# A minibinder on the strands and loops of a DUF1905 domain

The surface covered by the binder was a patch of β-strands on a DUF1905 domain-containing protein from Actinomycetes. A tryptophan and two methionines gave it a nonpolar centre, and charged and polar side chains lined its rim. The binder, a minibinder of 84 residues, lay across this patch with its first and fourth helices. All structures and effects on binding described here were inferred by computation, and none was measured.

Target sequence: MDAVHMRRLASRPGGDQMPAQPQPLDHTFTAPIGVDVKGETWSCVAMPDSVEFFGTGRSVKVAATIDGQPITAAFMPTGAGGHMLSINAALRKRLGKGIGDEVTVHIEQRLS

Starting binder sequence: SSDDDELADLIVDFLDSISPMSGPAKKALKKVIREIIKQGKSDEKAMHKTLKKAIMKNMGVSSKSADKMAAFIVDQIVVHLSDS

Predicted starting complex, target first:
Amino acid sequence: MDAVHMRRLASRPGGDQMPAQPQPLDHTFTAPIGVDVKGETWSCVAMPDSVEFFGTGRSVKVAATIDGQPITAAFMPTGAGGHMLSINAALRKRLGKGIGDEVTVHIEQRLS
Amino acid sequence: SSDDDELADLIVDFLDSISPMSGPAKKALKKVIREIIKQGKSDEKAMHKTLKKAIMKNMGVSSKSADKMAAFIVDQIVVHLSDS
Repeated sequence: MDAVHMRRLASRPGGDQMPAQPQPLDHTFTAPIGVDVKGETWSCVAMPDSVEFFGTGRSVKVAATIDGQPITAAFMPTGAGGHMLSINAALRKRLGKGIGDEVTVHIEQRLS
Repeated sequence: SSDDDELADLIVDFLDSISPMSGPAKKALKKVIREIIKQGKSDEKAMHKTLKKAIMKNMGVSSKSADKMAAFIVDQIVVHLSDS
């Protein structure tokens, strides 16, 4: 195992187990609302490179903001090797956004 | 186990954010999902049939939407069971 591999392992929080305590994060991405789930478009955003970032393909609960609006929700596996986060109806109404619109997600803490 | 209960909660809360459901409906659907996970079976067609029926009964969505939601839930459960 070379030093690059060991640094990669040491630099990532968690893995396939729930953290014992919330883990602070500071990660931001933008994505359009709309993820194809089994042939239907759901009001979710897909997180780029999420499995590499979280170190797991399982669900991950977070505290985050979406366009500055605080939320607590789970990143759920998409079935296509990544994760998605739902943008619920109340939040879409507050933002004035829907399918096709971009949002900025700022992940503040990993909760599980 | 507590991991089984947590997964059921996460799945239902996620679906509630997509298509809102009543408190009693959430509890009923969580119970169905927990029972499927506890059985530890990977028969996806059987899980799908049971889940679709529960979704239509409790969420009031179309048969087509219930199909998609059931397939999503099956995927979550299969990943979970393969890791346990």

In the starting model, binder F14 on helix 1 and F72 on helix 4 both rested against target W42, M76 and M84. Binder L15, I18 and M69 also gathered around the tryptophan, while helix 4 made polar contacts with target K38, E40 and R58. Each variant was made from the best design so far, called the incumbent, and compared with it. All replacements were in the binder.

## Helix 4 and the target's K38 loop

Carrying K68A, the binder formed a far stronger predicted interaction with the target than the starting design did. The lysine, on helix 4, had lain against target K38 and E40 and hydrogen-bonded to the K38 backbone, whereas the alanine sat against target V37 and E40. Binder D75 lost its salt bridge to target K38, but helix 1 gained contacts: E6 and L10 reached target K61, and F14 reached target L85. A methyl group probably fitted beside this loop more easily than a long, positive side chain next to a target lysine. K68A was carried forward.

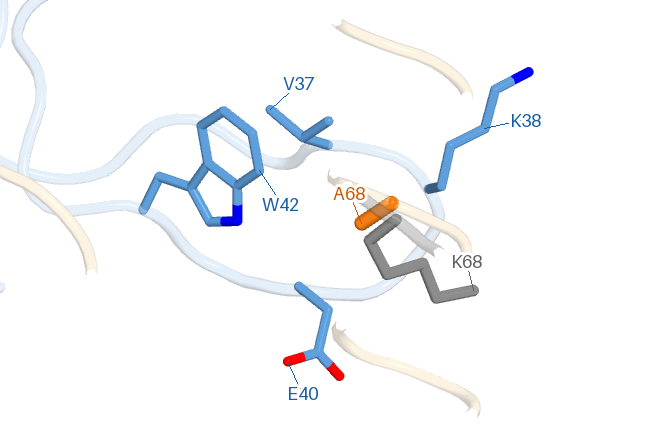
K68A, with the old side chain in gray, the new one in orange, and target V37, K38, E40 and W42 in blue. Throughout, dashed lines are the polar contacts of just the one model drawn; the discussion ignores those that don't recur across predictions.

In the I11L/A68I variant, predicted recognition of the target was far poorer than in the incumbent. Binder I11, on helix 1, had only grazed target M76, while A68 had been seated against target V37 and E40. The variant could not be placed reliably, so its contacts were unknown. A branched isoleucine may have crowded the loop, although the two replacements were not separated, and neither was kept.

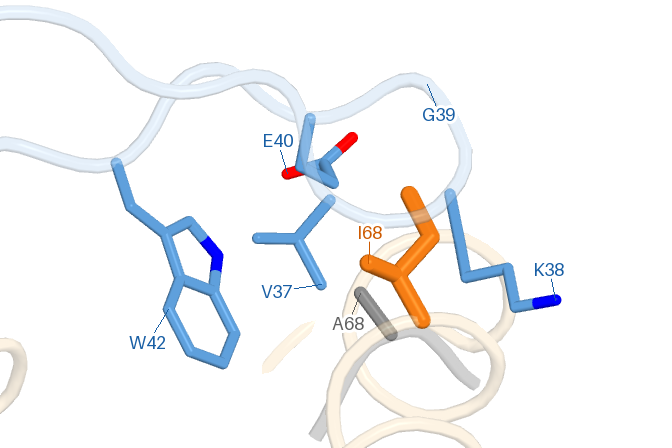
A68I, laid onto the earlier design's pose, with target V37, K38, G39, E40 and W42.

## Helix 1 across the target's strands

Modelling of L10Y against the target placed it far below the incumbent. The leucine had touched target K61 and M76, and with tyrosine no dependable arrangement of the complex emerged. The larger, rigid ring may not have fitted among the side chains then surrounding it. The incumbent retained leucine.

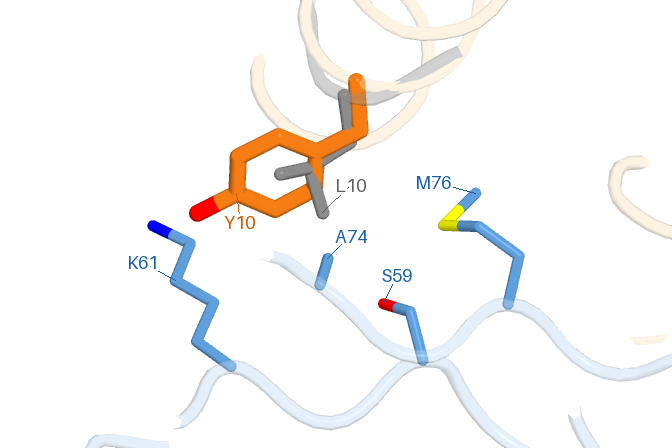
L10Y, superimposed on the earlier design's pose, with target S59, K61, A74 and M76.

With I18L included, the binder was expected to underperform the incumbent by a wide margin. The isoleucine had leaned on target W42, and the leucine variant had no trustworthy placement. The two side chains are equal in size and differ in where they branch, so shape may have mattered in this design, but no contacts were available to explain the loss. The replacement was dropped.

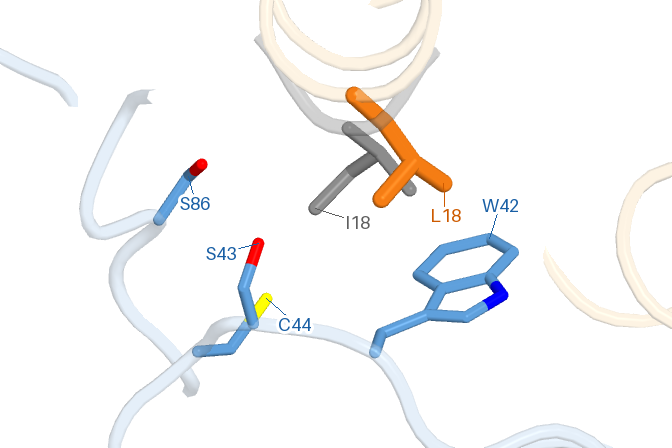
I18L, laid onto the earlier design's pose, with target W42, S43, C44 and S86.

Swapped into the incumbent, L10Y/F14H boosted predicted binding. The tyrosine kept the leucine's contacts with target K61 and M76, extended to S59 and A74, and hydrogen-bonded to S112. The histidine held on to target W42, M76, M84 and S86 but gave up the phenylalanine's contacts with C44 and L85. The salt bridge from binder D75 to target K38 returned, and that from binder E6 to target K61 disappeared.

Since L10Y alone had fared so badly, its effect evidently depended on position 14, one helical turn away. The smaller, more polar histidine may have let helix 1 settle with room for the tyrosine, though F14H was never examined alone. K68A/L10Y/F14H became the incumbent.

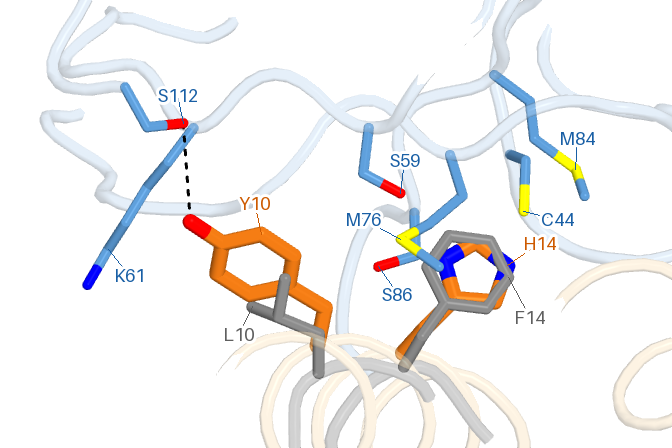
L10Y and F14H with target C44, S59, K61, M76, M84, S86 and S112.

For this binder, Y10F greatly hindered computed binding. Phenylalanine touched the same target residues, S59, K61, A74 and M76, but lacked the hydroxyl that had bonded to S112. This suggested that an aromatic ring at this partly polar site needed the hydrogen bond to be worthwhile. Tyrosine stayed.

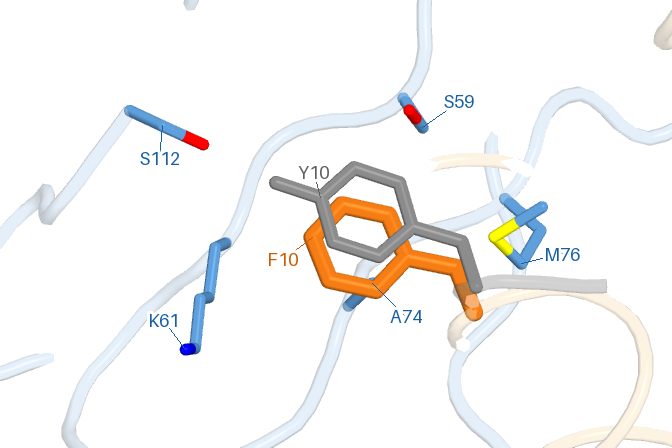
Y10F with target S59, K61, A74, M76 and S112.

## Helix 1 and the polar rim

Carrying S17A, the binder roughly matched the incumbent in predicted strength. The serine had hydrogen-bonded to target S86 and to the backbone of N88. Alanine lost both bonds but stayed against N88, and its own backbone bonded to target R92. Either the new bond compensated, or the serine's bonds were worth little in competition with water. The incumbent was unchanged.

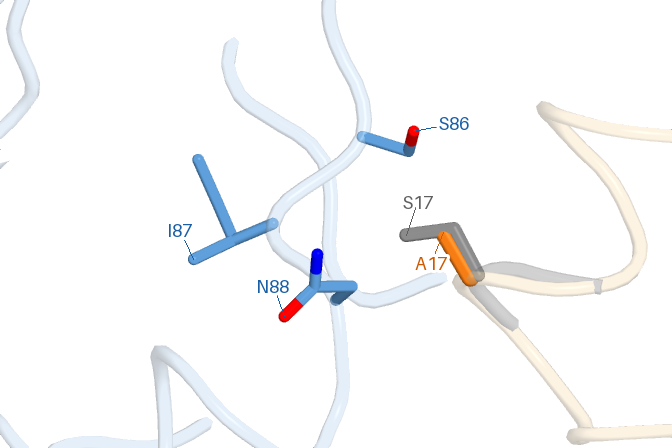
S17A with target S86, I87 and N88.

In the L7H/Y10D variant, modelled recognition was poorer than in the incumbent. Position 7 only brushed target S59 with either side chain. The aspartate formed a salt bridge with target K61 and still touched A74 and M76, but lost S59 and the bond to S112, while binder V79 gained contact with target R58. The charge pair apparently did not make up for the tyrosine, although an effect of L7H could not be excluded. The pair was set aside.

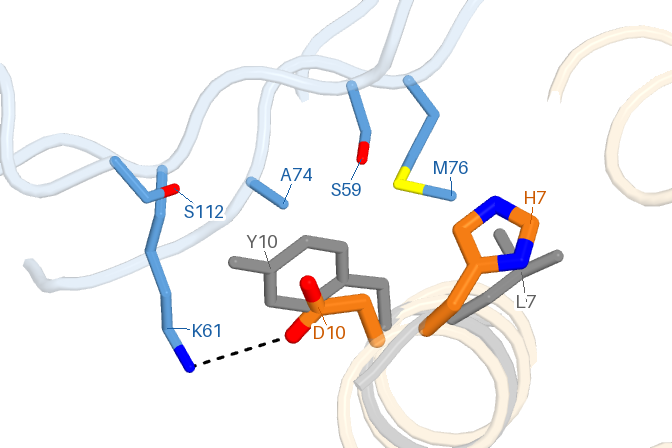
L7H and Y10D with target S59, K61, A74, M76 and S112.

Modelling of I18L, now alongside Y10 and H14, placed it about level with the incumbent. Leucine touched target S43 as well as W42. Binder S17 and P20 gained contacts with target A89, while binder L15 lost its hold on the tryptophan, so gains and losses may have cancelled. The replacement was not adopted, but the contrast with its earlier result showed how much a conservative change could depend on its neighbours.

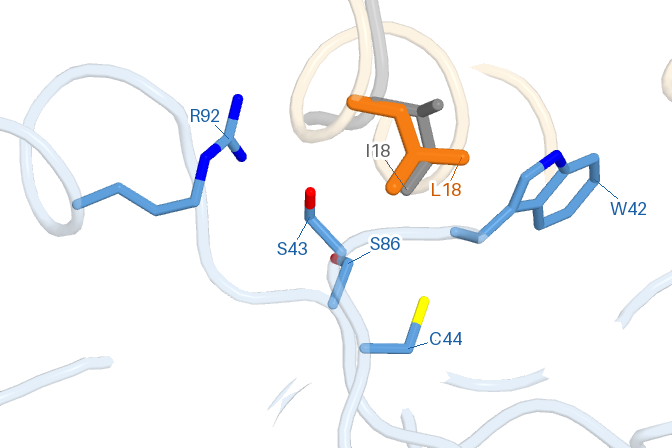
I18L with target W42, S43, C44, S86 and R92.

With D3E included, the binder was expected to track the incumbent closely. Neither acid made a lasting contact with the target from this position near the start of helix 1. Lengthening the side chain while keeping its charge presumably left the interface undisturbed, and D3 was retained.

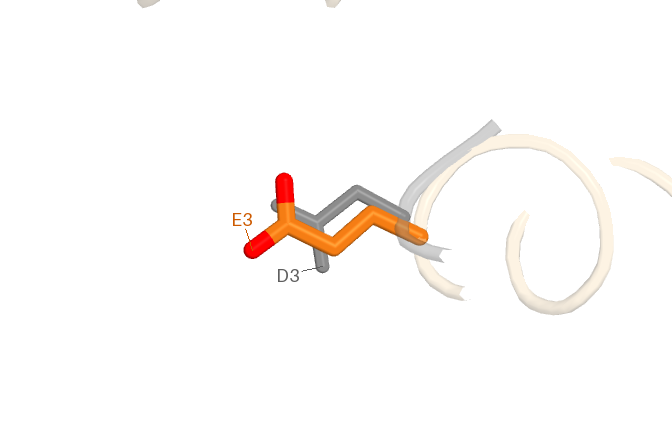
D3E, with no target residue close enough to be drawn.

Introduced into the incumbent, Y10D/H14F severely impaired predicted binding. The binder shifted on the target, and the aspartate paired with target R58 in place of all the tyrosine's contacts. The phenylalanine touched target W42 and M84 but missed M76 and S86. Binder L15 also came away from target W42, and binder S17 from target S86 and N88, although binder A68 now met the tryptophan. Positions 10 and 14 seemed to determine jointly how helix 1 was seated, and both were left as they had been.

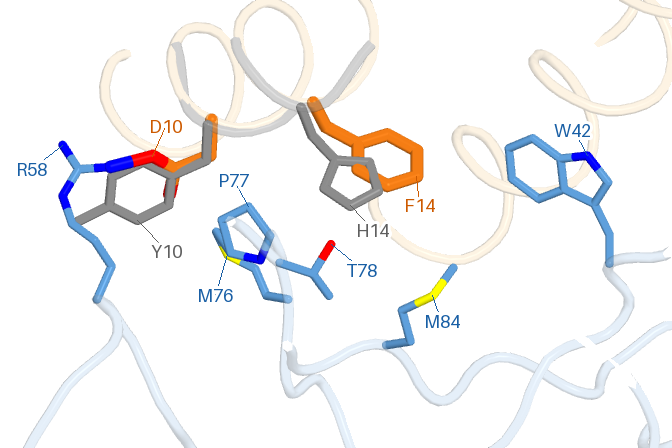
Y10D and H14F, with the old binder laid onto the new pose, beside target W42, R58, M76, P77, T78 and M84.

## Around target K38 and W42

For this binder, A68F was predicted to hinder binding greatly. The alanine had fitted against target K38 and E40, and with phenylalanine the binder's position became uncertain. As a single replacement, this gave direct support to the inference that the loop left too little room for a bulky, rigid group. Alanine was kept.

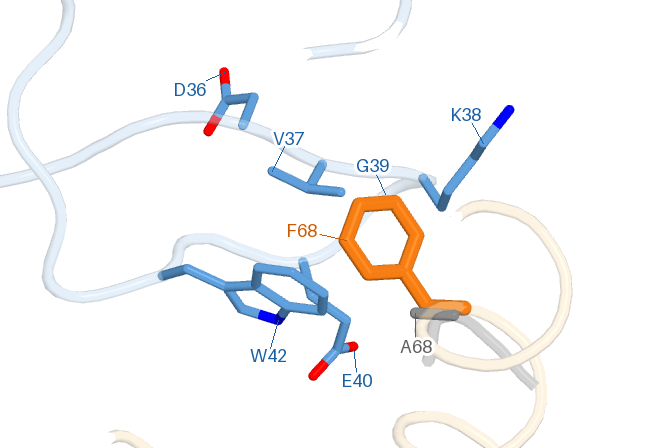
A68F, laid onto the earlier design's pose, with target D36, V37, K38, G39, E40 and W42.

Carrying A68L/Q76I, the binder formed a far weaker computed interaction than the incumbent, and no reliable complex was obtained. Binder Q76, two turns along helix 4 from A68, had rested on target M76 and hydrogen-bonded to the backbone of P77, a bond that an isoleucine side chain cannot make. That loss, crowding by the leucine, or both could have been responsible. Neither replacement was carried forward.

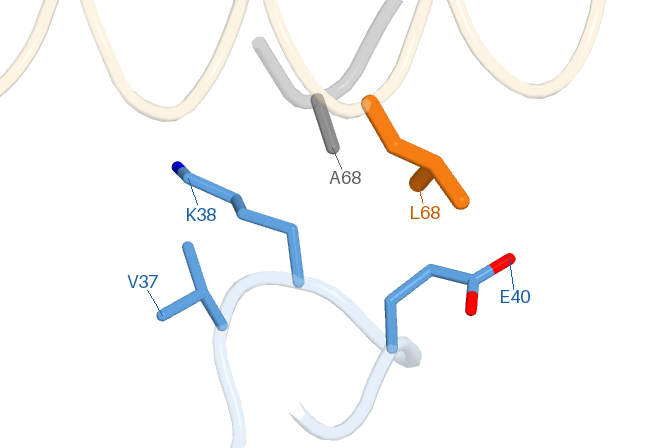
A68L with target V37, K38 and E40.

In the L15V variant, predicted recognition was poorer than in the incumbent. The leucine had reached from helix 1 to target W42, whereas valine made no persistent contact with the target. Valine was probably too short to help enclose the tryptophan, and its β-branching is also less suited to a helix. Leucine remained.

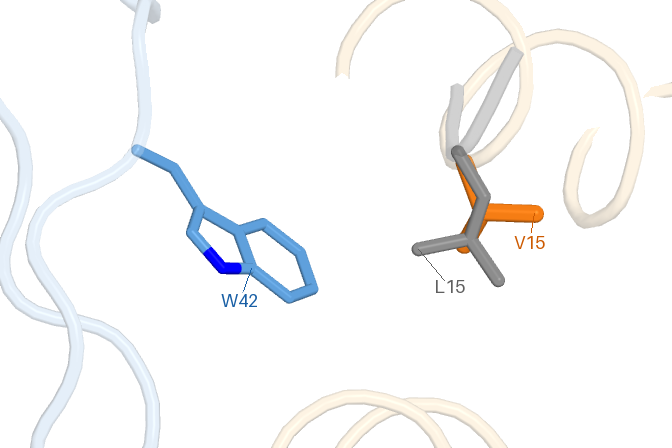
L15V with target W42.

Modelling of A71L placed it about level with the incumbent. Both side chains lay against target K38, and the larger one found no further partner. Although only a turn from position 68, this site on helix 4 appeared open enough to accept extra bulk without profiting from it. The incumbent stood.

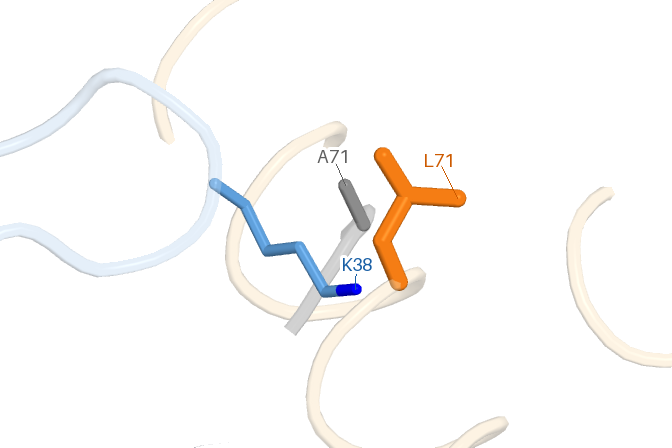
A71L with target K38.

## The flanks of the nonpolar patch

With D3E/S17A included, the binder was expected to perform much like the incumbent. E3 again had no stable partner, and A17 again stayed against target N88 while exchanging the serine's hydrogen bonds for a backbone bond to target R92. Two individually neutral replacements thus remained neutral together, and they were not adopted.

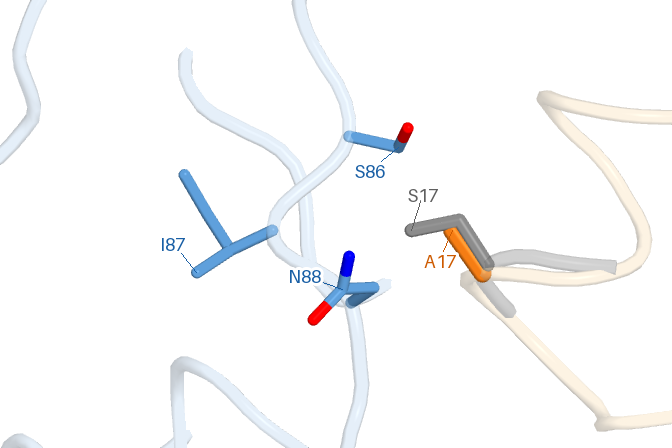
S17A with target S86, I87 and N88.

Swapped into the incumbent, Y10M/A68R impaired modelled binding. Methionine covered target S59, A74 and M76 but lost K61 and the bond to S112. Arginine lay along target K38, G39 and E40 and hydrogen-bonded to the K38 backbone, much as the original lysine had. Its flexibility may have preserved the complex while bringing back the drawbacks of a long, positive side chain, but this variant alone could not apportion the loss. It was discarded.

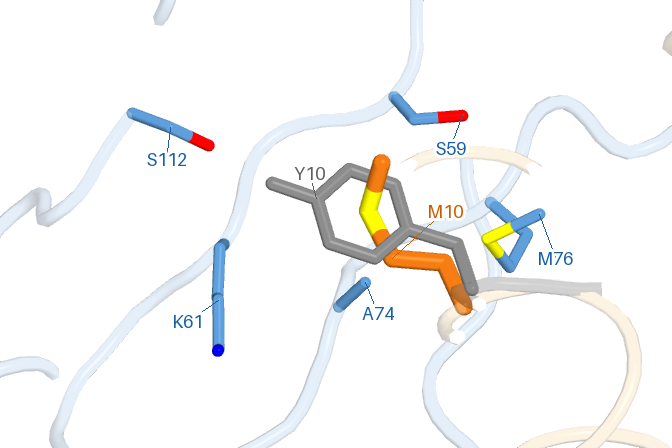
Y10M with target S59, K61, A74, M76 and S112.

For this binder, Y10M/I18L was approximately neutral for predicted binding. Methionine again covered target S59, A74 and M76, leucine touched target W42 and S43, and binder S17 and P20 reached target A89. The bond to target S112 was therefore dispensable here, perhaps because a flexible methionine adapted to the site better than a bare phenyl ring. The result also pointed to A68R as the likelier cause of the preceding loss, unless I18L was compensating for the methionine. The incumbent was retained.

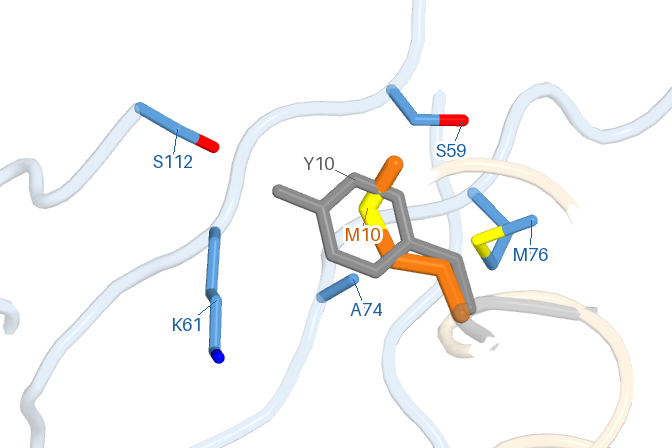
Y10M beside target S59, K61, A74, M76 and S112.

## The interface as a whole

The best design overall was L10Y/F14H/K68A. It was predicted to bind far better than the starting design, and its interface was modelled with confidence.

Final binder sequence: SSDDDELADYIVDHLDSISPMSGPAKKALKKVIREIIKQGKSDEKAMHKTLKKAIMKNMGVSSKSADAMAAFIVDQIVVHLSDS

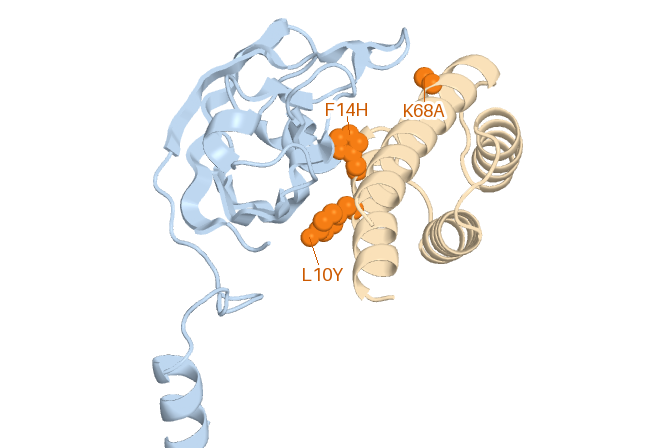
The whole final complex, with the target in pale blue, the binder in pale orange, and the side chains that differ from the start as orange spheres.

The predictions favored a binder that covered target W42, M76 and M84 with H14 and F72, and enclosed the tryptophan with nonpolar L15, I18 and M69. Around this centre, binder K64, D75 and D83 formed salt bridges with target E40, K38 and R58, respectively, and binder S65 and Q76 added hydrogen bonds. The roles of these helix 4 residues were inferred from their contacts, since none was replaced alone.

At binder position 68, the predictions favored a small alanine, and every design with a larger residue there fared worse than its alanine counterpart. At position 10 they favored a hydrogen-bonding tyrosine together with histidine at 14, with methionine a comparable alternative alongside L18. Binder positions 3, 17 and 71 tolerated the replacements tried, while leucine at 18 was tolerated only after positions 10 and 14 had changed. The choices to avoid, by the same predictions, were bulk at 68, a shorter side chain at 15, phenylalanine or aspartate at 10, and tyrosine at 10 next to phenylalanine at 14.